# Designing a nanobody against an EthD domain-containing protein

The target is an EthD domain-containing protein: MPLKLWISREEEAEIPNFKNHEEARKYFKERYGDAFQLSEPFKVDGEQVYSYMYIVDKEKFNEMQKYMEKHNTRLINAGDPETQGFMESYQSILIFEDGRLSITH

The starting nanobody, numbered sequentially along its chain: QVQLQESGGGLVQAGGSLRLSCTYSGQIGSINILGWFRQAPGKERETVATILASGGGTQYADAVKGRFTISRDNAKDTVYLEMNSLKPEDTAVYYCASLVALSPFALEWNWGQGTQVTVSS

The predicted pose of the binder on its target:
């Protein structure tokens, strides 16, 4: 039940190359506005990576946040029927310091 | 969950070649990065090569640049490591790994069992 469309593989292929994280962040923020939000940065092999979410189903995403608060967890247990639809409510976008992207499909 | 199954390790002479394979299955849409890592005895695990789940975006450790190639076959859900011009210092357990999203706030590396590569002089 997404209210917005996921970024397709075809759309991803047309995204320009970015020089750095800030250039990529600005591109997505301009296109997706408040649906594009930072979750938190982390490191991969000592390299800084910024994890973003593109929220496509706001109601389901809010249910997921309530679930995480209720269970005092940041993890989604895919075997729990209560979590059905949570992972489909957003699309993960990773942006590296050098501007590289990883978008989940 | 994402499952990883490795193959292709073994004993090879210096200067030789070896191809590692890793088949991934399960919730593969949650994979952000695929990679090969290695750990020699007494050392920390280190990155060998990574590739973005979207394709492209390859990265290599300096020690393997020009000798190793990471690639994907989307039709087979398999990531490869082609290792050429092997050296004794490449001897290690090689791990296939995927960086998977468990929630918007939790990304974790998911690891294969590892496969031994031994390069004799």
């Amino acid at each position: 039940m997404p209210l917005k469309l996921w970024i397709s593989r075809e759309e991803e292929a047309e995204i320009p190359n970015f020089k750095n994280h800030e250039e990529a962040r600005k591109y997505f923020k301009e296109r997706y506005g408040d649906a594009f939000q930072l979750s938190e940065p982390f490191k991969v092999d000592g390299e800084q990576v910024y994890s973003y979410m593109y929220i496509v189903d706001k109601e389901k995403f809010n249910e997921m946040q309530k679930y995480m608060e209720k269970h005092n967890t940041r993890l989604i247990n895919a075997g729990d029927p209560e979590t059905q639809g949570f992972m489909e409510s957003y699309q993960s976008i990773l942006i590296f310091e050098d501007g590289r992207l990883s978008i989940t499909h | 969950q994402v499952q990883l199954q490795e193959s292709g390790g073994g004993l090879v002479q210096a200067g030789g070649s070896l191809r590692l394979s890793c088949t991934y299955s399960g919730q593969i849409g949650s994979i952000n990065i695929l990679g090969w890592f290695r750990q020699a005895p007494g050392k920390e695990r280190e990155t060998v090569a990574t590739i973005l789940a979207s394709g492209g975006g390859t990265q290599y450790a300096d020690a393997v640049k020009g000798r190793f190639t990471i690639s994907r076959d989307n039709a087979k859900d398999t990531v490869y490591l082609e290792m050429n011009s092997l050296k004794p210092e490449d001897t290690a357990v090689y791990y296939c790994a995927s960086l998977v999203a468990l929630s918007p706030f939790a990304l974790e590396w998911n690891w294969g069992q590892g496969t031994q590569v031994t390069v004799s002089s």

Nothing here was measured: every structure and every effect on binding is a computational prediction.

## CDR3 and its nonpolar contacts

If the binder carried Pro104Val, would its predicted binding get stronger? No, it would weaken instead. In the starting design, this CDR3 proline nestles among the target's Met53, Phe61, Met64 and Tyr90, and its backbone hydrogen-bonds to target Ser39. The valine variant cannot be placed reliably on the target. Both side chains are nonpolar, so the loop may depend on the shape that proline's ring imposes. The starting design remains the template, the best design so far and the basis for the next variant.

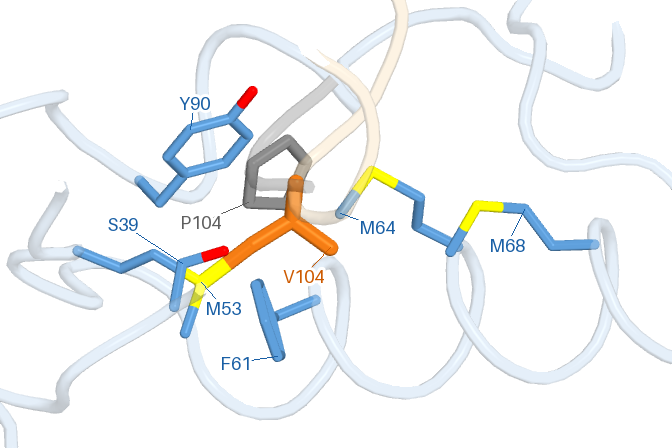
Pro104Val near target Ser39, Met53, Phe61, Met64 and Tyr90, with the old side chain gray, the new one orange and target residues blue. Throughout, dashed lines are the polar contacts of just the one model drawn; the text follows the consensus of the predictions, so the two can differ.

Do Leu99Gly and Phe105Glu together improve, impair or maintain binding? They are predicted to impair it. In the template's CDR3, Leu99 rests on target Phe42, and Phe105 lies against target Ser39, Met53 and Met68. No dependable binding arrangement emerges for the variant. Removing one oily side chain and putting a charge in place of another could each do harm, and neither substitution is kept.

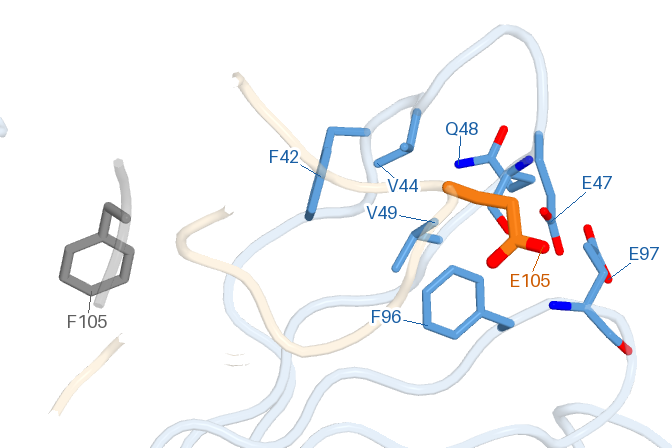
Phe105Glu, with the variant overlaid on the earlier design's pose and target residues including Phe42, Val44 and Phe96 drawn.

## CDR2 and CDR1

Assume Gly55Arg is introduced: is binding predicted to drop? No, it is predicted to rise. The CDR2 glycine has no lasting contact, whereas arginine hydrogen-bonds to the target's backbone at Glu12, Ile15 and Pro16, bonds to its Asn17 and leans on its Glu12 and Leu101. A long side chain tipped with hydrogen-bond donors probably suits these backbone carbonyls.

Elsewhere, binder Gly29 and Ser54 gain bonds to the target's backbone at His105 and Ile103, while CDR3 gives up contacts with target Ile76 and Val44. This variant becomes the template.

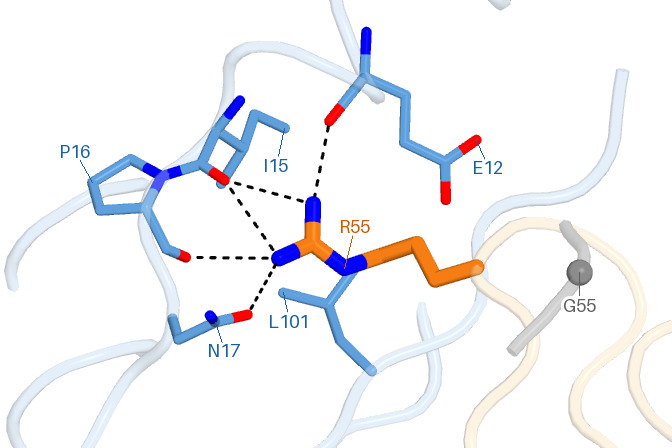
Gly55Arg with target Glu12, Ile15, Pro16, Asn17 and Leu101.

Is it true that a variant with Asn32Leu and Ala53Met binds more poorly than the template? No, it is predicted to bind far more strongly. In CDR1, Asn32 hydrogen-bonds to target Ser92 and Ser102 and touches target Leu94. Leucine gives up the side-chain bonds, keeps a backbone bond to target Ser102, and spreads across the target's Leu94, Ser102, Ile103 and Thr104.

Binder position 53, in CDR2, only grazes target Ser102 before and after. The contacts point to leucine's broader nonpolar fit, although this pair cannot separate the effects. Both substitutions enter the template.

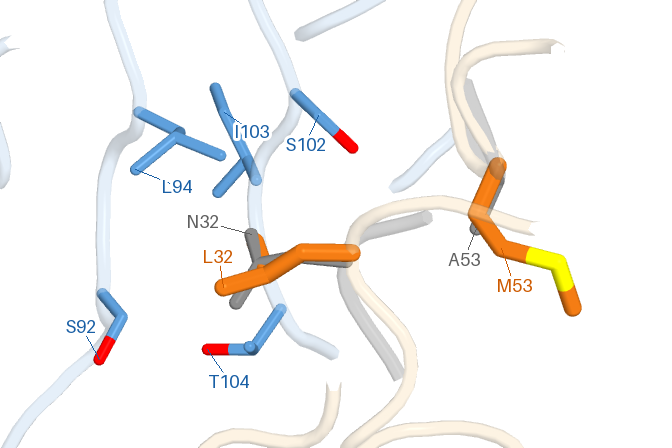
Asn32Leu and Ala53Met with target Ser92, Leu94, Ser102, Ile103 and Thr104.

## The flanks of CDR3

If the binder carried Leu102Val, would it hold the target more tightly? No, predicted binding would stay about the same. Leucine sits against target Leu75, and the shorter valine hardly reaches it, which suggests that close contact here adds little. The template keeps leucine.

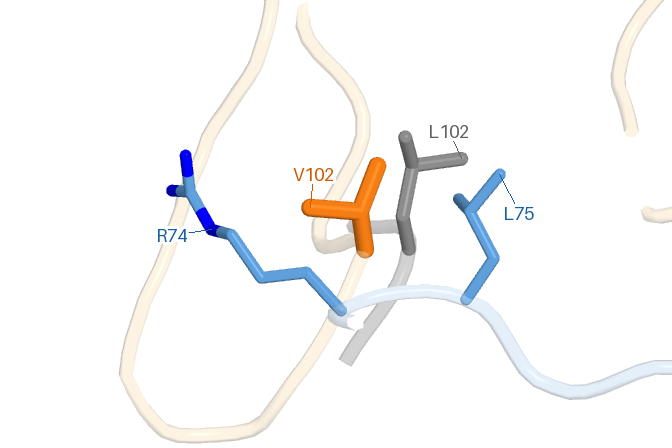
Leu102Val beside target Arg74 and Leu75.

Does Leu107Met improve, impair or maintain binding? It is expected to maintain it. Leucine touches target Phe42, and the flexible methionine also reaches the target's Ser51 and Leu94. The added contacts bring no clear benefit, so the template is unchanged.

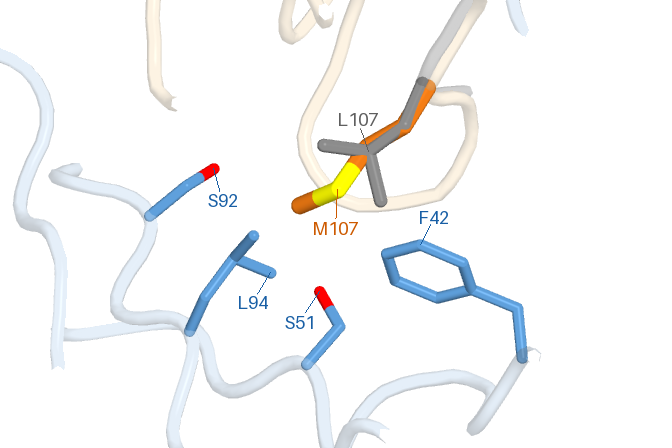
Leu107Met with target Phe42, Ser51, Ser92 and Leu94.

Suppose Leu102Val and Ala106Ser arrive together: is binding predicted to fall? No, it is predicted to stay level. This time valine holds the contact with target Leu75. Binder residue 106 merely brushes target Arg74 and Leu75 as either alanine or serine, so the new hydroxyl seems to have little to do. The variant is set aside.

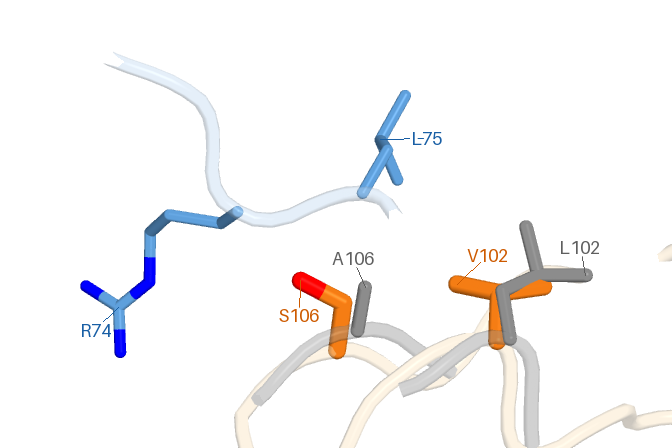
Leu102Val and Ala106Ser beside target Arg74 and Leu75.

Would a colleague be justified in expecting Leu99Tyr to weaken binding? No, computed binding is comparable. The larger ring trades leucine's contact with target Phe42 for the target's Val44 and Leu94. Binder Trp109 also reaches target Val44, while binder Ile33 loses both that residue and target Phe96. Gains and losses may cancel, and Leu99 stays.

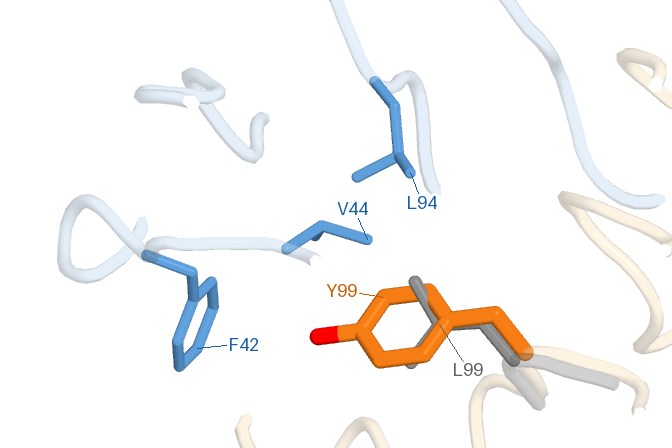
Leu99Tyr with target Phe42, Val44 and Leu94.

## Position 32 in CDR1 and position 105 in CDR3

If the binder carried Leu32Gly, would binding strengthen? No, it is predicted to weaken sharply. Glycine retains the backbone bond to target Ser102 but has no side chain to cover the surface from target Leu94 to Thr104. Binder Gly29 and Arg55 also lose their bonds to the target's backbone at His105 and Glu12. Because Met53 is still in the binder, this variant isolates the value of Leu32, which the template keeps.

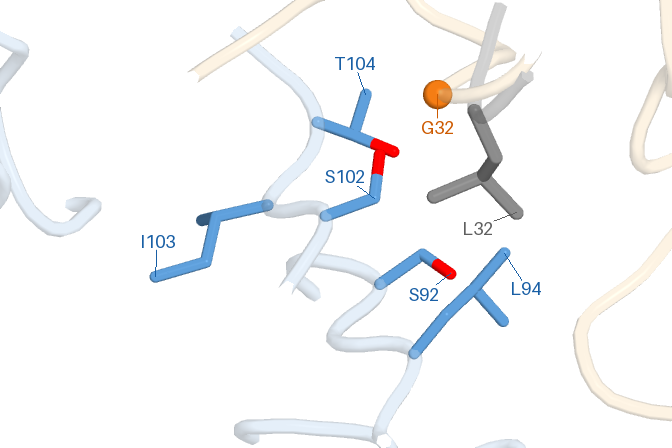
Leu32Gly with target Ser92, Leu94, Ser102, Ile103 and Thr104.

Do Leu32Thr and Phe105Asn help binding, hurt it or leave it alone? They are predicted to hurt it badly. Threonine's side chain touches target Leu94 but misses the rest of leucine's patch. Asparagine hydrogen-bonds to target Ser39 but abandons phenylalanine's contacts with target Met53 and Met68. Lost nonpolar contact at either site could be responsible, and neither substitution is carried forward.

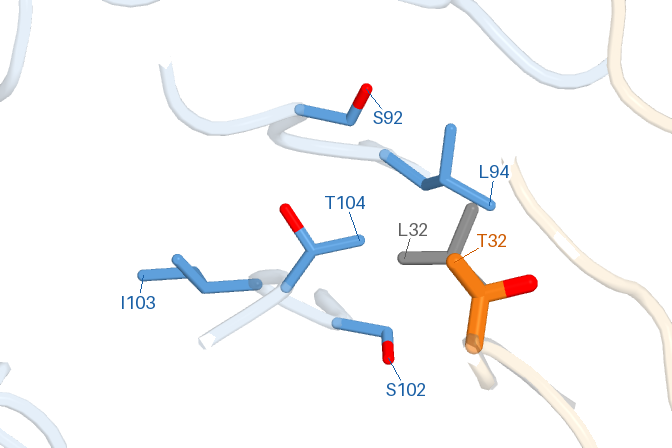
Leu32Thr with target Ser92, Leu94, Ser102, Ile103 and Thr104.

Assume Leu32Gln is introduced: is binding predicted to drop? Yes, and by a lot. Glutamine still meets the target's Leu94, Ser102 and Thr104, loses its Ile103, and adds hydrogen bonds to its Ser92 and Ser102. Those bonds probably fail to repay the cost of stripping water from an amide. The template stands.

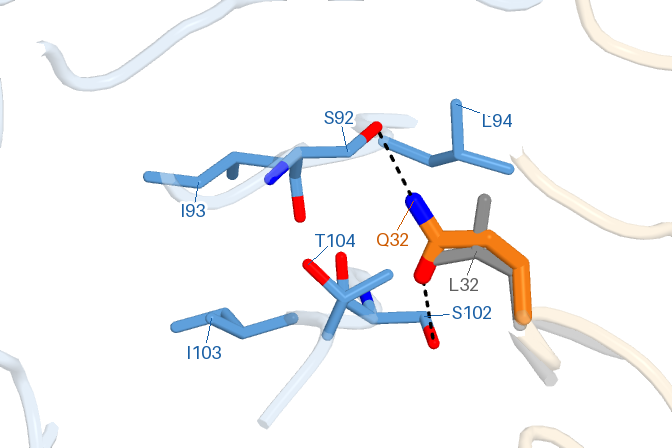
Leu32Gln with target Ser92, Ile93, Leu94, Ser102, Ile103 and Thr104.

Is it true that Ser30Glu with Phe105Leu makes a poorer binder than the template? No, modelled binding is similar. In CDR1, position 30 only skims target Met87 and Thr104 with either side chain. Leucine at binder position 105 loses target Met53, but keeps target Met68 and settles against target Arg74, to which its backbone stays bonded. A smaller nonpolar residue seems adequate here, though the variant is not adopted.

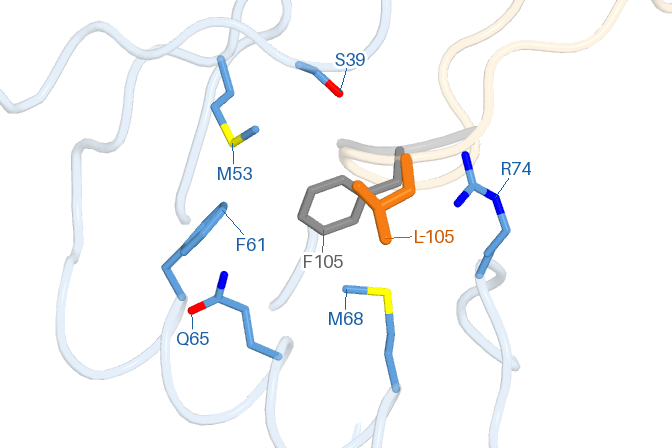
Phe105Leu with target residues including Met53, Met68 and Arg74.

## Across the target's strands and nearby loops

If the binder carried Leu52His and Ser54Phe in CDR2, would binding get stronger? No, it is predicted to weaken. Histidine preserves leucine's contacts with target Phe96 and Arg100, adding hydrogen bonds to that arginine and the backbone of target Leu101. Phenylalanine lies against the target's Arg9, Glu12 and His105, but forfeits serine's hydrogen bonds to target Glu12, Ser102 and the Ile103 backbone. Losing that network is a plausible cause, although histidine may contribute. Both substitutions are dropped.

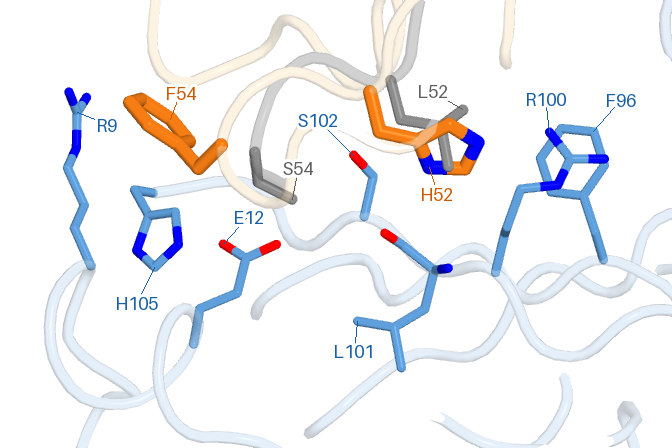
Leu52His and Ser54Phe with target residues including Arg9, Glu12, Phe96 and Arg100.

Do Ile33Met and Gln59Glu improve, impair or maintain binding? They are expected to maintain it. In CDR1, methionine keeps isoleucine's contacts with target Val44 and Phe96 but loses target Leu94. In CDR2, glutamate turns a hydrogen bond with target Arg100 into a salt bridge, yet sits near the target's negatively charged Asp98, which may offset the attraction. The template does not change.

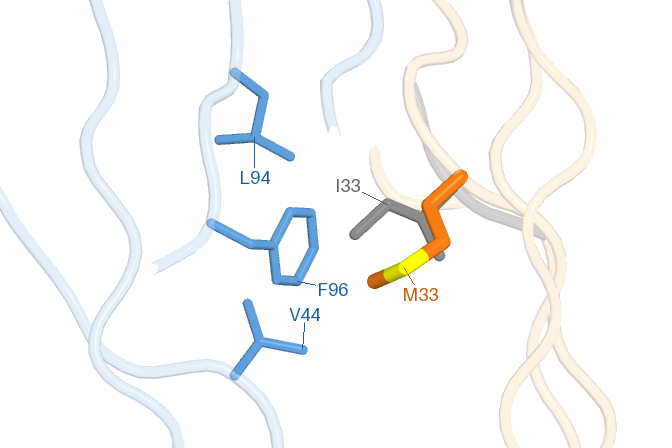
Ile33Met with target Val44, Leu94 and Phe96.

Suppose Leu32Glu is introduced: is binding predicted to fall? Yes, steeply. Glutamate hydrogen-bonds to target Ser92 and Ser102, but of the surface leucine covers, it rests only on target Leu94. Binder Gly29 and Arg55 also lose their bonds to target His105 and Glu12. Burying a charge here is probably costly, and leucine stays.

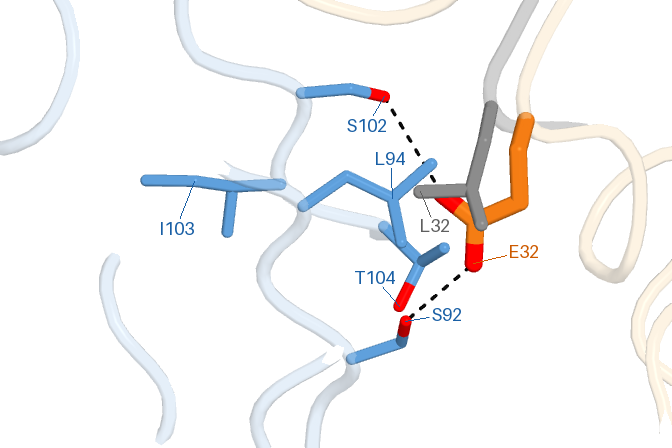
Leu32Glu with target Ser92, Leu94, Ser102, Ile103 and Thr104.

Would a colleague be justified in expecting Gly57Pro with Ala106Ser to bind more poorly? No, the variant is predicted to bind more strongly. In CDR2, glycine has no stable partner, whereas proline leans on target Arg100 and may stiffen the loop. Nearby, binder Ser54 gains contacts with target Glu12, Leu101 and Ser102, although binder Ile33 loses target Phe96 and binder Arg55 loses target Leu101.

Like alanine, the serine in CDR3 scarcely reaches target Arg74 and Leu75, and it made no evident difference alongside Leu102Val. Proline is therefore the likelier cause, but it is not tested alone. Both substitutions join the template.

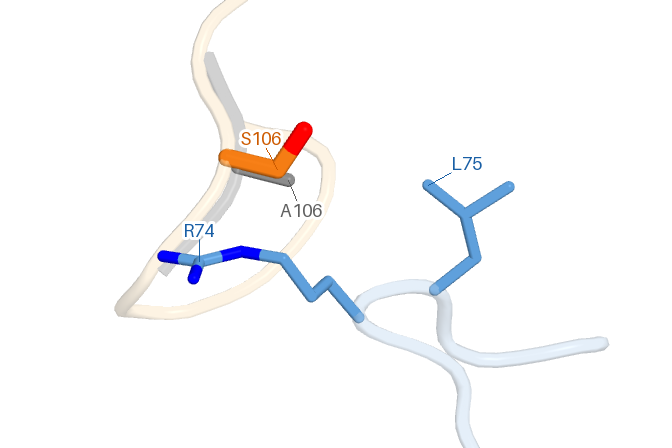
Ala106Ser beside target Arg74 and Leu75.

## The whole interface

The best design overall carries Asn32Leu, Ala53Met, Gly55Arg, Gly57Pro and Ala106Ser. It is predicted to bind far better than the starting nanobody, and its interface is modelled with confidence.

Its sequence is: QVQLQESGGGLVQAGGSLRLSCTYSGQIGSILILGWFRQAPGKERETVATILMSRGPTQYADAVKGRFTISRDNAKDTVYLEMNSLKPEDTAVYYCASLVALSPFSLEWNWGQGTQVTVSS

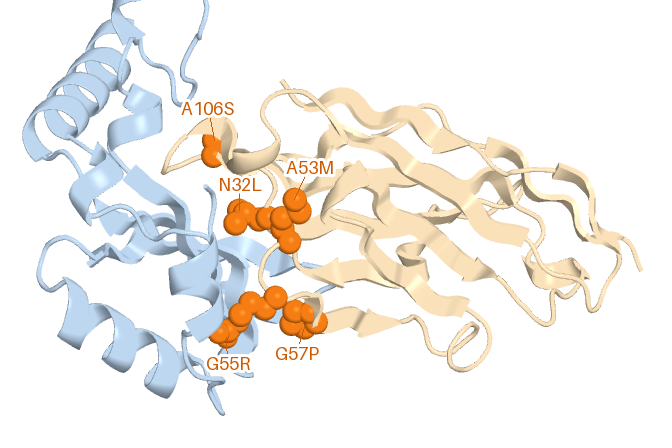
The final complex, with the target pale blue, the binder pale orange and side chains that differ from the start as orange spheres.

What does this target want from a binder? Most clearly, the predictions favor leucine at binder position 32, where a sizeable nonpolar side chain covers the target's Leu94 and Ser102 to Thr104. Glycine, glutamine and glutamate each fare far worse there, as does threonine paired with Phe105Asn.

In CDR2, they favor hydrogen-bond donors that meet the target's backbone: a long arginine at 55 and, less certainly, a small serine at 54. Proline at 57, against target Arg100, probably helps too. In CDR3, they favor keeping Pro104 and probably a nonpolar residue at 105, either phenylalanine or leucine, facing the target's methionine-rich patch. Binder positions 30, 33, 59, 102 and 107 tolerate the substitutions tried without clear gain, and position 99 accepts tyrosine.

The predictions argue against cutting nonpolar contact residues down to glycine or exchanging them for polar or charged ones, even when the exchange creates new hydrogen bonds.